# Designing a minibinder for steroid delta-isomerase

The target is a bacterial steroid delta-isomerase.

Target sequence: MATNFSFSALLRHLDAGTSPNRSPSSPTEEHMRKVMEAYVANIGKADPEFAAKYMAEGLTLADPVGSDPLAGSNTQESVSEVLSRLIDVPFTPQRAELISPIRFSLENQAAMAFKFWAEIDGRNISIDIIDVMTFDASGKICDIRAYWGIENVTLLD

Starting binder sequence: SISMFTALLLGIRTGQMPLTEESVRMMMAAIPPSMPEAERESVREVLERALAKVKARERRRRR

A model of the two together, with the target as the first chain:
């Protein structure tokens, strides 16, 4: 529902060189870009510093959208139950690259398209992924919606 | 700020961090002392299973 935004309002902002007001609790476009670029750069690294700085403790995740979500503070699963599900996947992330500029919104969400490389059970694959990320008032990622399906997976060897 | 254990778990959950003997041992070492005893034991049991799986994968890769 687009309640307070119109093409007329867009044209007035473009003519004036201004942006629609953001909620004071929403991070800036520049902050979201910096965090999302760093997220992509951190893929494949055994370094918890990114998560410690930029991910909310209660982060909720759909990866891909339509699968069983891995949720933090809103799930009734114990830490050991969550962890049990994670270790069943023989999965090694390797790296990722953005394939288009990050897309912003009028609020605290941004989206990115990236290519993700990984090894699964000795096989190298890539996945073309779109992430939609929601940021909390402190500027940390608090929700990730990852879009990909089988047609987005490429077996590389 | 979040604990080392939580940061490691988030890294694995989001598909950023590889699950390796090193990262599993880091998680084992980072289990918070404040976590209730029964929960710590359950987490240790799961991480021991993870360690066994990772070691088996590493042996296959070396061959």

All structures and binding effects described here come from computation, and none is an experimental measurement.

## Trial 1

The starting design is the first reference. In its first helix, L8 rests on target P48 and L9 on target L83, while K53 in its third helix grazes target I87 and D88. What does L8Y/L9R/K53M do?

It is expected to hurt binding badly. The variant cannot be placed on the target with confidence, so its contacts are unknown. Giving up two interface leucines, one for a charged residue, may be the cause.

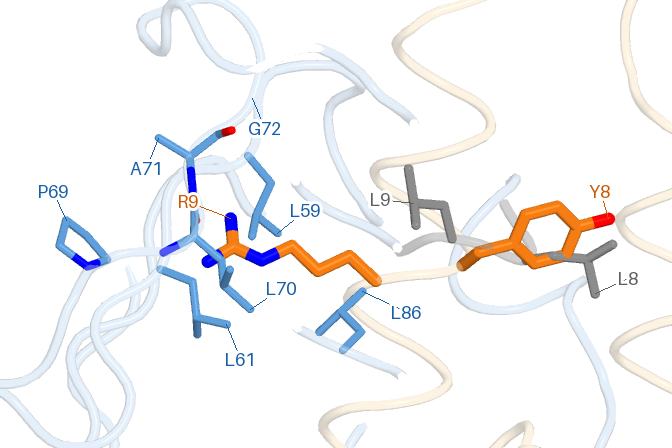
L9R and L8Y, overlaid on the earlier pose near target L59, L70 and L86, with old side chains gray, new ones orange and target residues blue. The close-ups each come from a single predicted structure, whose polar contacts are dashed; the text goes by what most predictions agree on, which may be fewer bonds.

## Trial 2

Binder I12 packs against target L86, loop residue L19 meets target I87, and S42 skims target S80. How does I12D/L19F/S42Q fare?

This set is expected to hurt severely, and no reliable pose emerges. An aspartate beside a target leucine is a plausible culprit, since burying charge is costly, but its effect is not isolated.

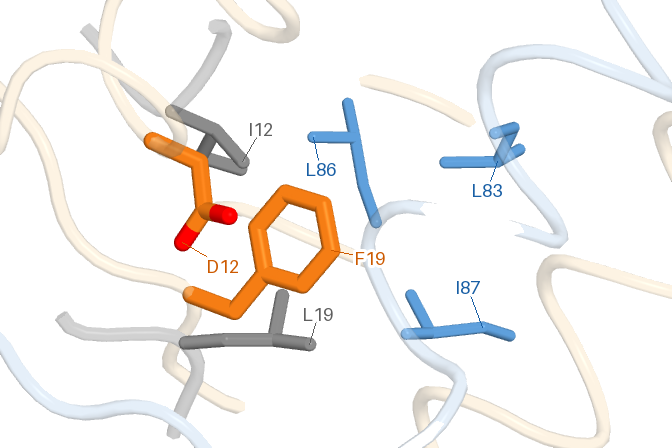
L19F and I12D beside target L83, L86 and I87.

## Trial 3

Binder L10 sits on target M55 and L59. Binder M26 only brushes target P48, as R49 does target S84 and I87. What follows from L10M/M26K/R49M?

The replacements are expected to hurt a great deal. Binder M10 makes only glancing contact, and K26 and M49 have no lasting partner. Looser hydrophobic packing may contribute.

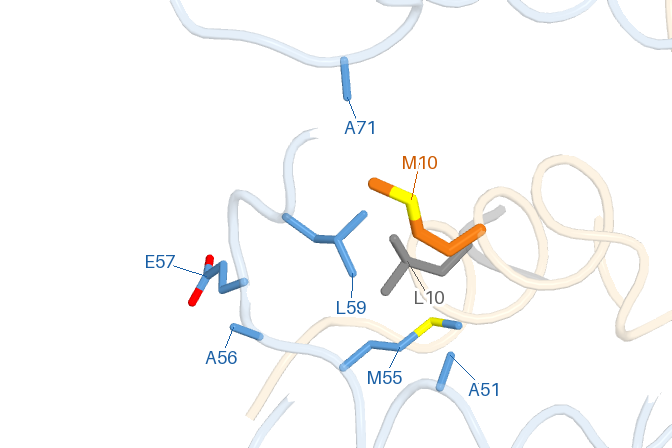
L10M with target A51, M55, L59 and A71.

## Trial 4

A7, in the binder's first helix, lies against target A52. What happens with A7D?

Even alone, it is expected to hurt greatly. The aspartate meets target A51 instead, while binder I2 loses target A52 and binder L10 loses target M55. This nonpolar surface probably suits a methyl group better than a carboxylate.

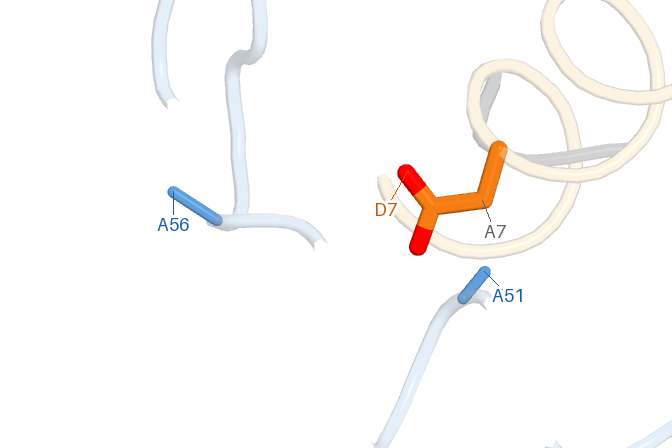
A7D near target A51 and A56, with the old binder overlaid on the new pose.

## Trial 5

Binder I2 contacts target A52 and E57, and binder V46 contacts target S80, L83 and I87. Binder R49 lightly touches the same target helix. Does I2K/V46I/R49M matter?

Predicted binding is essentially unchanged, and the reference stays. Binder K2 approaches the like-charged target K140, I46 moves to target Q76, and M49 is unengaged. New packing of binder L9 on target S78 and V79 may offset the losses.

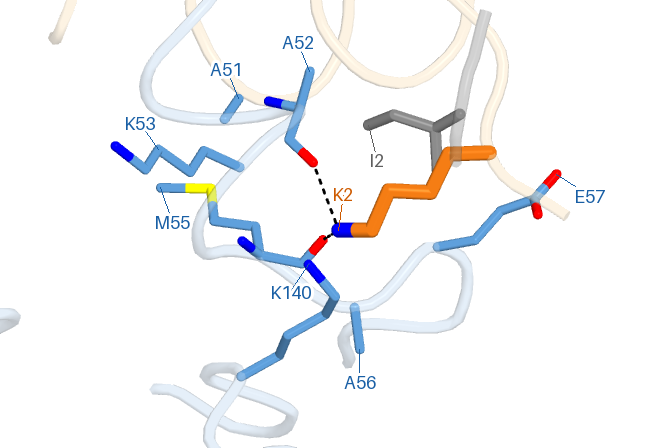
I2K with target A52, E57 and K140.

## Trial 6

Binder L8 packs on target P48, and binder R61 forms a salt bridge with target E119. Binder L47 and K53 sit at the fringes of target L83 and I87, respectively. What is the effect of L8S/L47A/K53R/R61H?

The combination is expected to hurt. Binder S8 and A47 have no stable contacts, while R53 hydrogen-bonds to the backbone of target I87 and H61 to target D121. These bonds apparently cannot repay the lost packing and salt bridge.

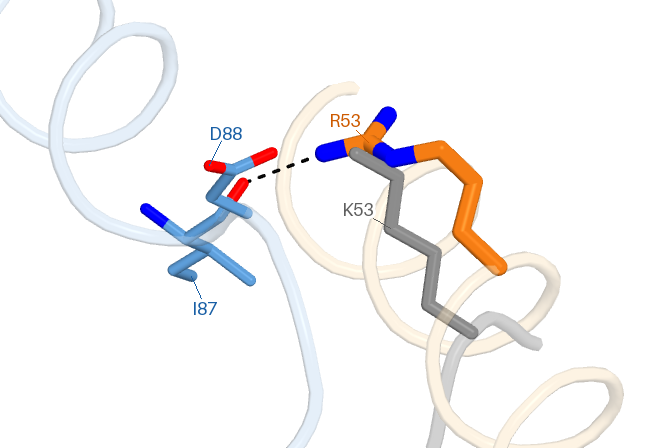
K53R beside target I87 and D88.

## Trial 7

Q16, in the loop after the binder's first helix, lies against target Y39, N42 and I43, hydrogen-bonding to target N42 and the backbone of target Y39 and G44. What does Q16H bring?

It is expected to help, and the variant becomes the reference. Histidine keeps the Y39 bond and the packing, adds target F50, and makes backbone hydrogen bonds with target A46 and D47. Binder G15 takes over the G44 bond. A flat, polar ring seems well suited to a site offering both aromatic neighbors and backbone partners.

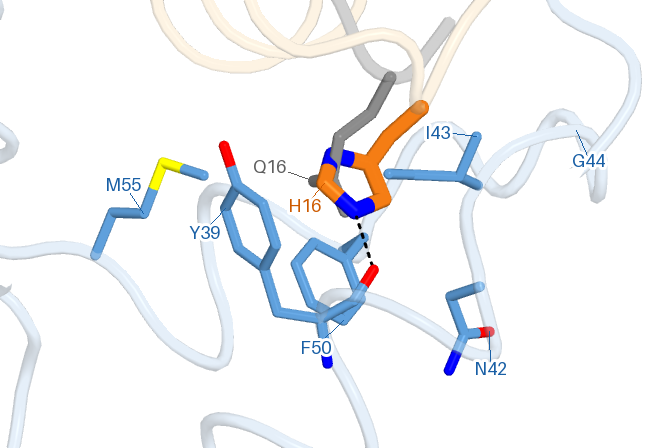
Q16H among target Y39, N42, I43 and F50.

## Trial 8

Binder I2 now contacts target A52, A56 and E57, while A7 only skims target A52 and its neighbors. Binder L19 packs on target I87 and F91, and R61 pairs with target E119. How does I2T/A7Q/L19H/R61Y compare?

It is expected to hurt substantially. Binder T2 retains only target E57, Q7 presses on target A52, and Y61 swaps the salt bridge for a hydrogen bond. Although binder H19 gains a bond to the backbone of target V89, greater polarity at hydrophobic contacts may outweigh it.

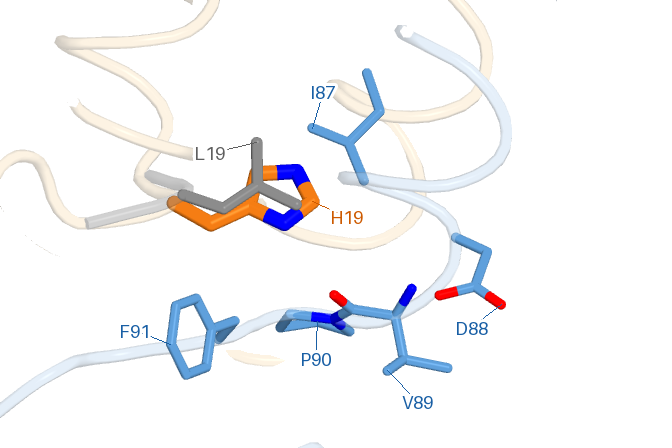
L19H along target I87 to F91.

## Trial 9

Binder L9 nestles against target L83 and L86. What comes of L9Y?

Here tyrosine is expected to hurt. It contacts target V82 and L83, while binder L10 loses target L59 and binder R13 loses its packing on target D63. In this setting, the ring may displace its neighbors.

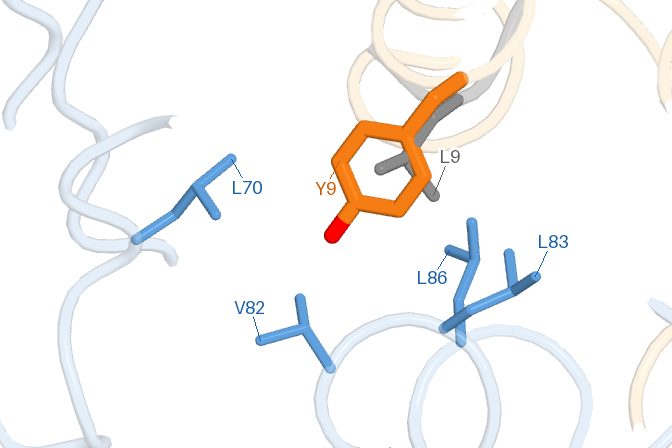
L9Y near target V82, L83 and L86.

## Trial 10

S1, at the binder's tip, makes faint contact with target E57. Does S1G make a difference?

No real change is expected, and the reference is kept. Glycine touches that glutamate just as faintly, suggesting that the serine side chain contributes little.

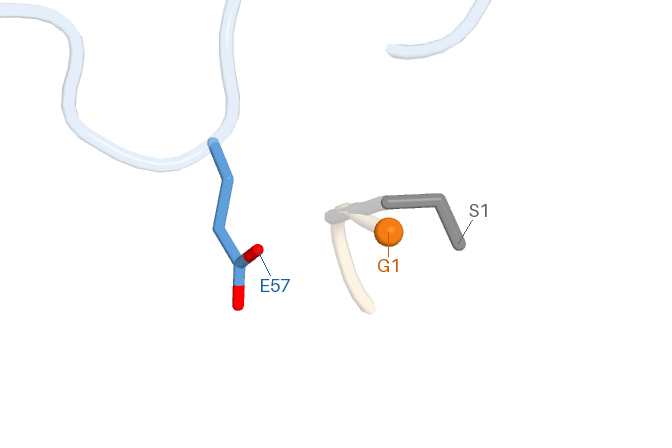
S1G beside target E57.

## Trial 11

Binder L10 packs on target M55 and L59, L19 on target I87 and F91, and V46 on target L83 and I87. Binder S42 grazes target S80. What about L10F/L19M/S42Q/V46T?

Predicted binding holds about level, so nothing is carried forward. Binder F10 keeps leucine's partners and adds target A71 and G72, M19 stays on target I87, and T46 stays on target L83. Preserving the main packing may explain the tolerance.

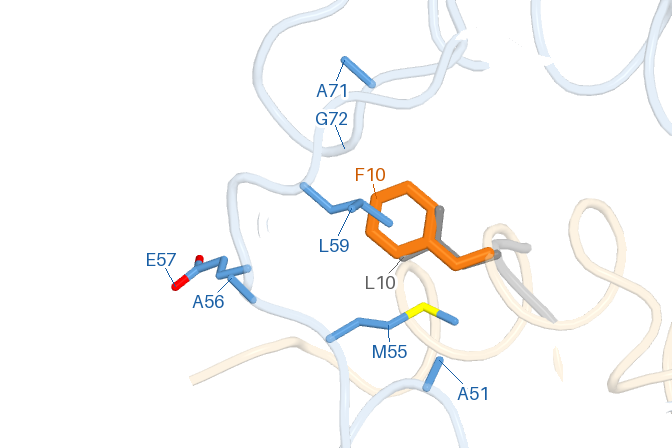
L10F with target M55, L59, A71 and G72.

## Trial 12

Binder L9 meets target L83 and L86, L10 meets target M55 and L59, and T14 meets target Y39 and M55. In the binder's third helix, E39 hydrogen-bonds to the backbone of target V79 and S80. Where does L9F/L10Y/T14S/E39P lead?

It is expected to hurt heavily, and the binder shifts position. Both new rings find packing, but binder S14 makes only slight contact and P39 loses the hydrogen bonds. Crowding, a smaller side chain at 14 and proline in a helix could all contribute.

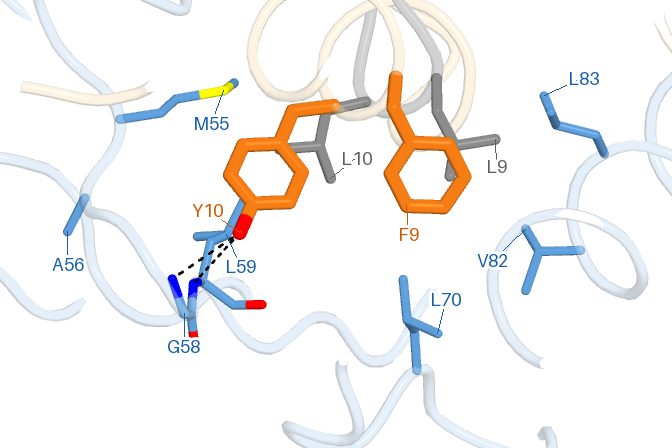
L10Y and L9F near target M55, L59, V82 and L83.

## Trial 13

Binder H16 occupies the site around target Y39 and F50, and M17 covers target A46, D47 and P48. Binder S42 skims target S80, and R61 pairs with target E119. What results from H16N/M17L/S42A/R61A?

Together they are expected to hurt sharply. Binder N16 bonds to target N42 but lacks histidine's bonds to the target backbone, L17 keeps only target A46, and A61 has no partner. The weakened loop contacts and missing salt bridge are likely suspects.

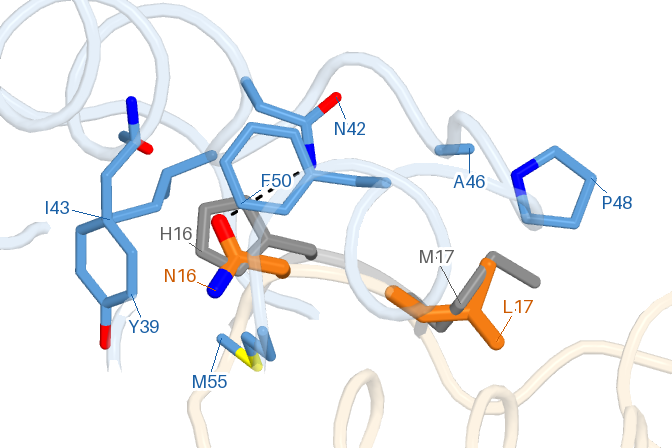
H16N and M17L near target Y39, N42, A46 and F50.

## Trial 14

Binder R13 lies across target L61, D63, L70 and L86, bonding to the D63 backbone. Binder I12 brushes target F91, while L19 and V46 both pack on target I87. How does I12V/R13Y/L19K/V46M perform?

The set is expected to hurt. Binder Y13 keeps most of arginine's contacts and bonds to target R85, and V12 reaches target L86. However, K19 and M46 both leave target I87, and binder E39 loses its hydrogen bonds, which may outweigh the gains.

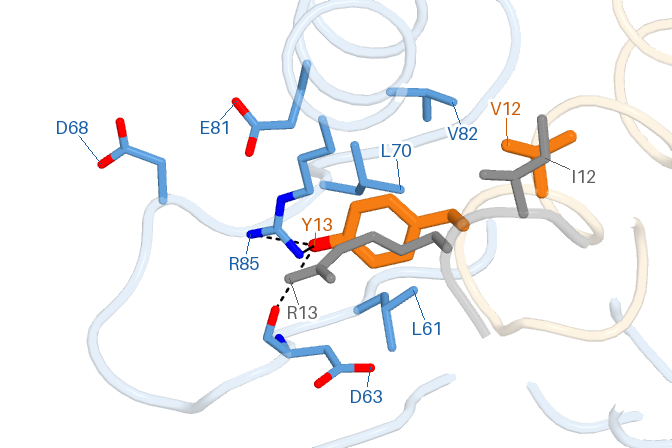
R13Y and I12V with target L61, D63, L70 and R85.

## Trial 15

Binder I2 touches target A52, A56 and E57, R13 spans target L61, D63, L70 and L86, and S42 is marginal at target S80. What does I2M/R13L/S42A do?

This trio is expected to help and becomes the reference. Binder M2 extends to target A51 and M55, L13 packs on the same target leucines without touching D63, and A42 stays marginal. Better hydrophobic matching is a reasonable explanation, though no replacement can be credited alone.

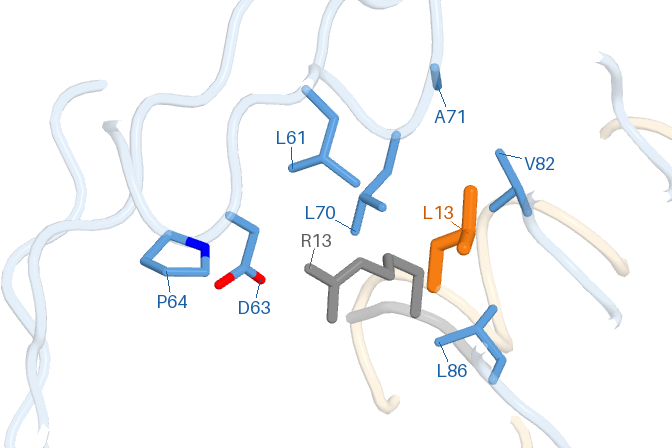
R13L among target L61, L70 and L86.

## Trial 16

Binder L9 now rests on target V79 and L83, M17 on target A46, D47 and P48, and A50 on target I87. Binder E41 has no regular partner. What happens with L9Y/M17L/E41A/A50G?

They are expected to help, giving a new reference. Binder Y9 adds target V82, L17 holds target A46 and P48, G50 just grazes target I87, and A41 remains unengaged. L9Y alone was unfavorable in trial 9, so either its surroundings now suit it, perhaps through L13, or the other replacements outweigh its cost.

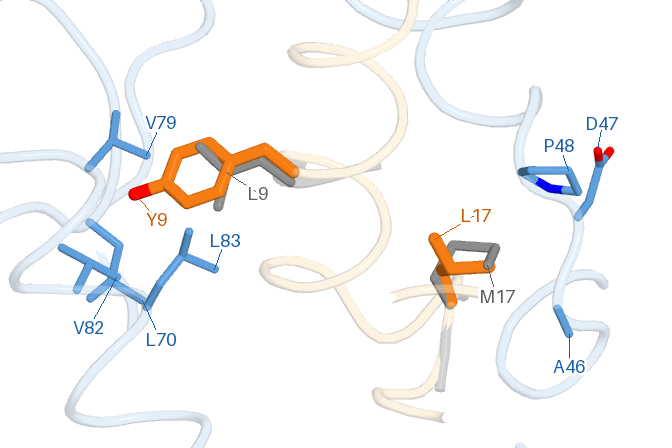
M17L and L9Y near target A46, P48, V79, V82 and L83.

## Trial 17

Binder L13 packs against target L61 and L70. How does L13K fare?

Lysine is expected to hurt markedly. It lies against target L61, V82 and L86, close to the positive target R85, so charge burial and repulsion are likely costs. The earlier arginine may have coped by hydrogen-bonding to the target backbone.

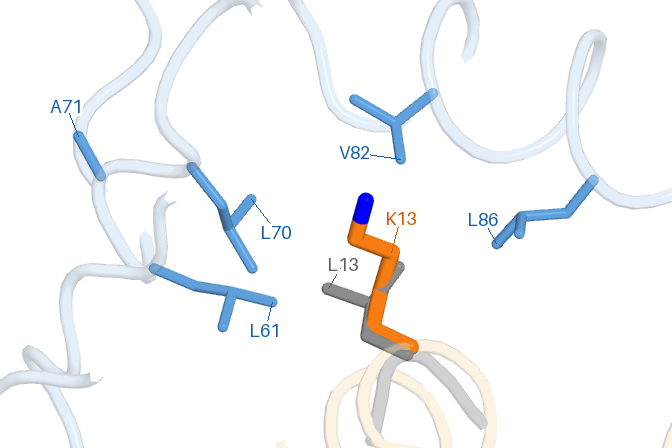
L13K with target L61, L70, V82 and L86.

## Trial 18

T14, at the end of the binder's first helix, fits against target Y39 and M55. What is the effect of T14W?

It is expected to hurt by a wide margin. Tryptophan leaves target Y39 for M55, L59 and L61, and binder M2 and L10 both lose target M55. The bulky ring probably crowds them out.

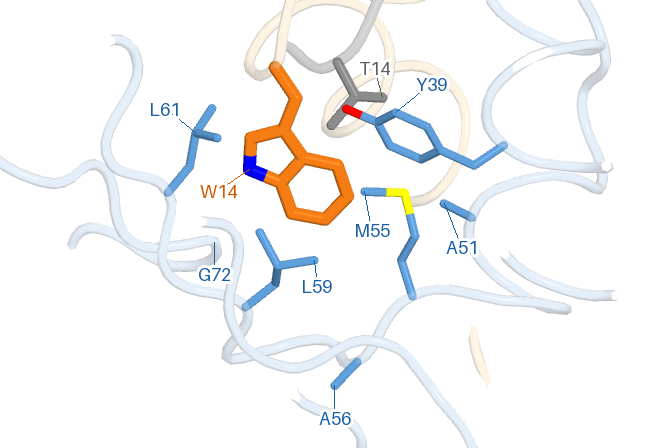
T14W among target Y39, M55, L59 and L61.

## Trial 19

Binder L10 still contacts target M55 and L59. What follows from L10V?

The expected effect is neutral, and the reference stands. Valine keeps both partners and adds target A51, so a smaller hydrophobic side chain appears sufficient.

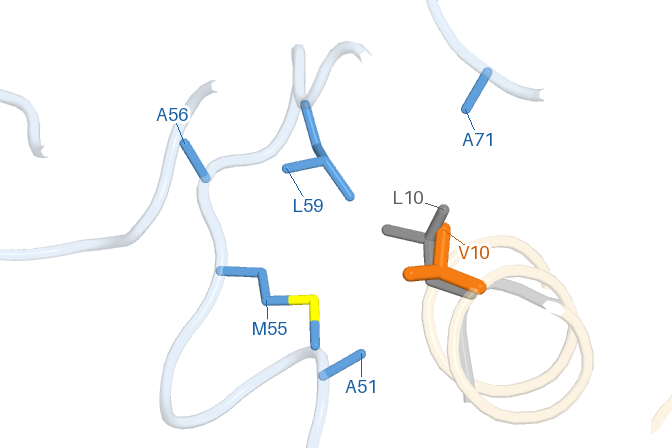
L10V beside target A51, M55 and L59.

## The final design

The best design comes from trial 16 and carries I2M/L9Y/R13L/Q16H/M17L/E41A/S42A/A50G. It is predicted to bind far better than the starting design, with a confidently modelled interface.

Final binder sequence: SMSMFTALYLGILTGHLPLTEESVRMMMAAIPPSMPEAERAAVREVLERGLAKVKARERRRRR

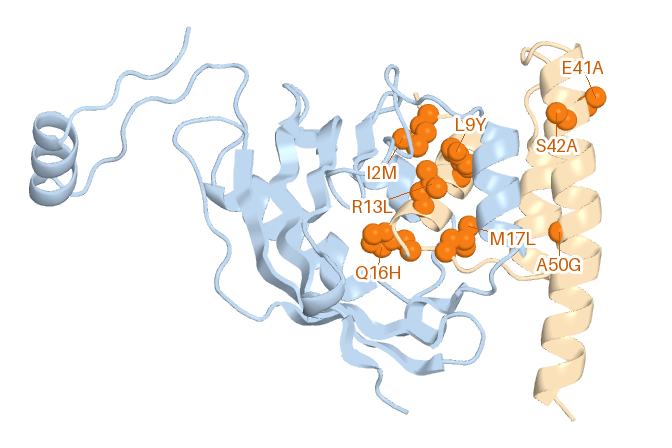
The final complex, with the target pale blue, the binder pale orange and side chains that differ from the start as orange spheres.

## What this target wants from a binder

The predictions favor a largely hydrophobic face on and just before the binder's first helix. Binder M2, A7, L8 and L10 cover target P48, A51, A52, M55 and L59, with some latitude in size at position 10. Binder F5 and Y9 meet the target helix around V79, though tyrosine's value may depend on context. Leucine suits position 13, against target L61 and L70, and compact threonine suits position 14, against target Y39 and M55.

In the binder's loop, the predictions favor histidine at 16, which combines packing on target Y39 and F50 with bonds to the target backbone. Hydrophobic residues at 17 and 19 flank it. The third helix adds nonpolar packing on target L83 through V46 and L47, and its positive R49, K53 and R61 pair with target D88 and E119, although these contacts are not tested singly.

The clearest things to avoid, according to the predictions, are aspartate at binder position 7, lysine at 13 and tryptophan at 14.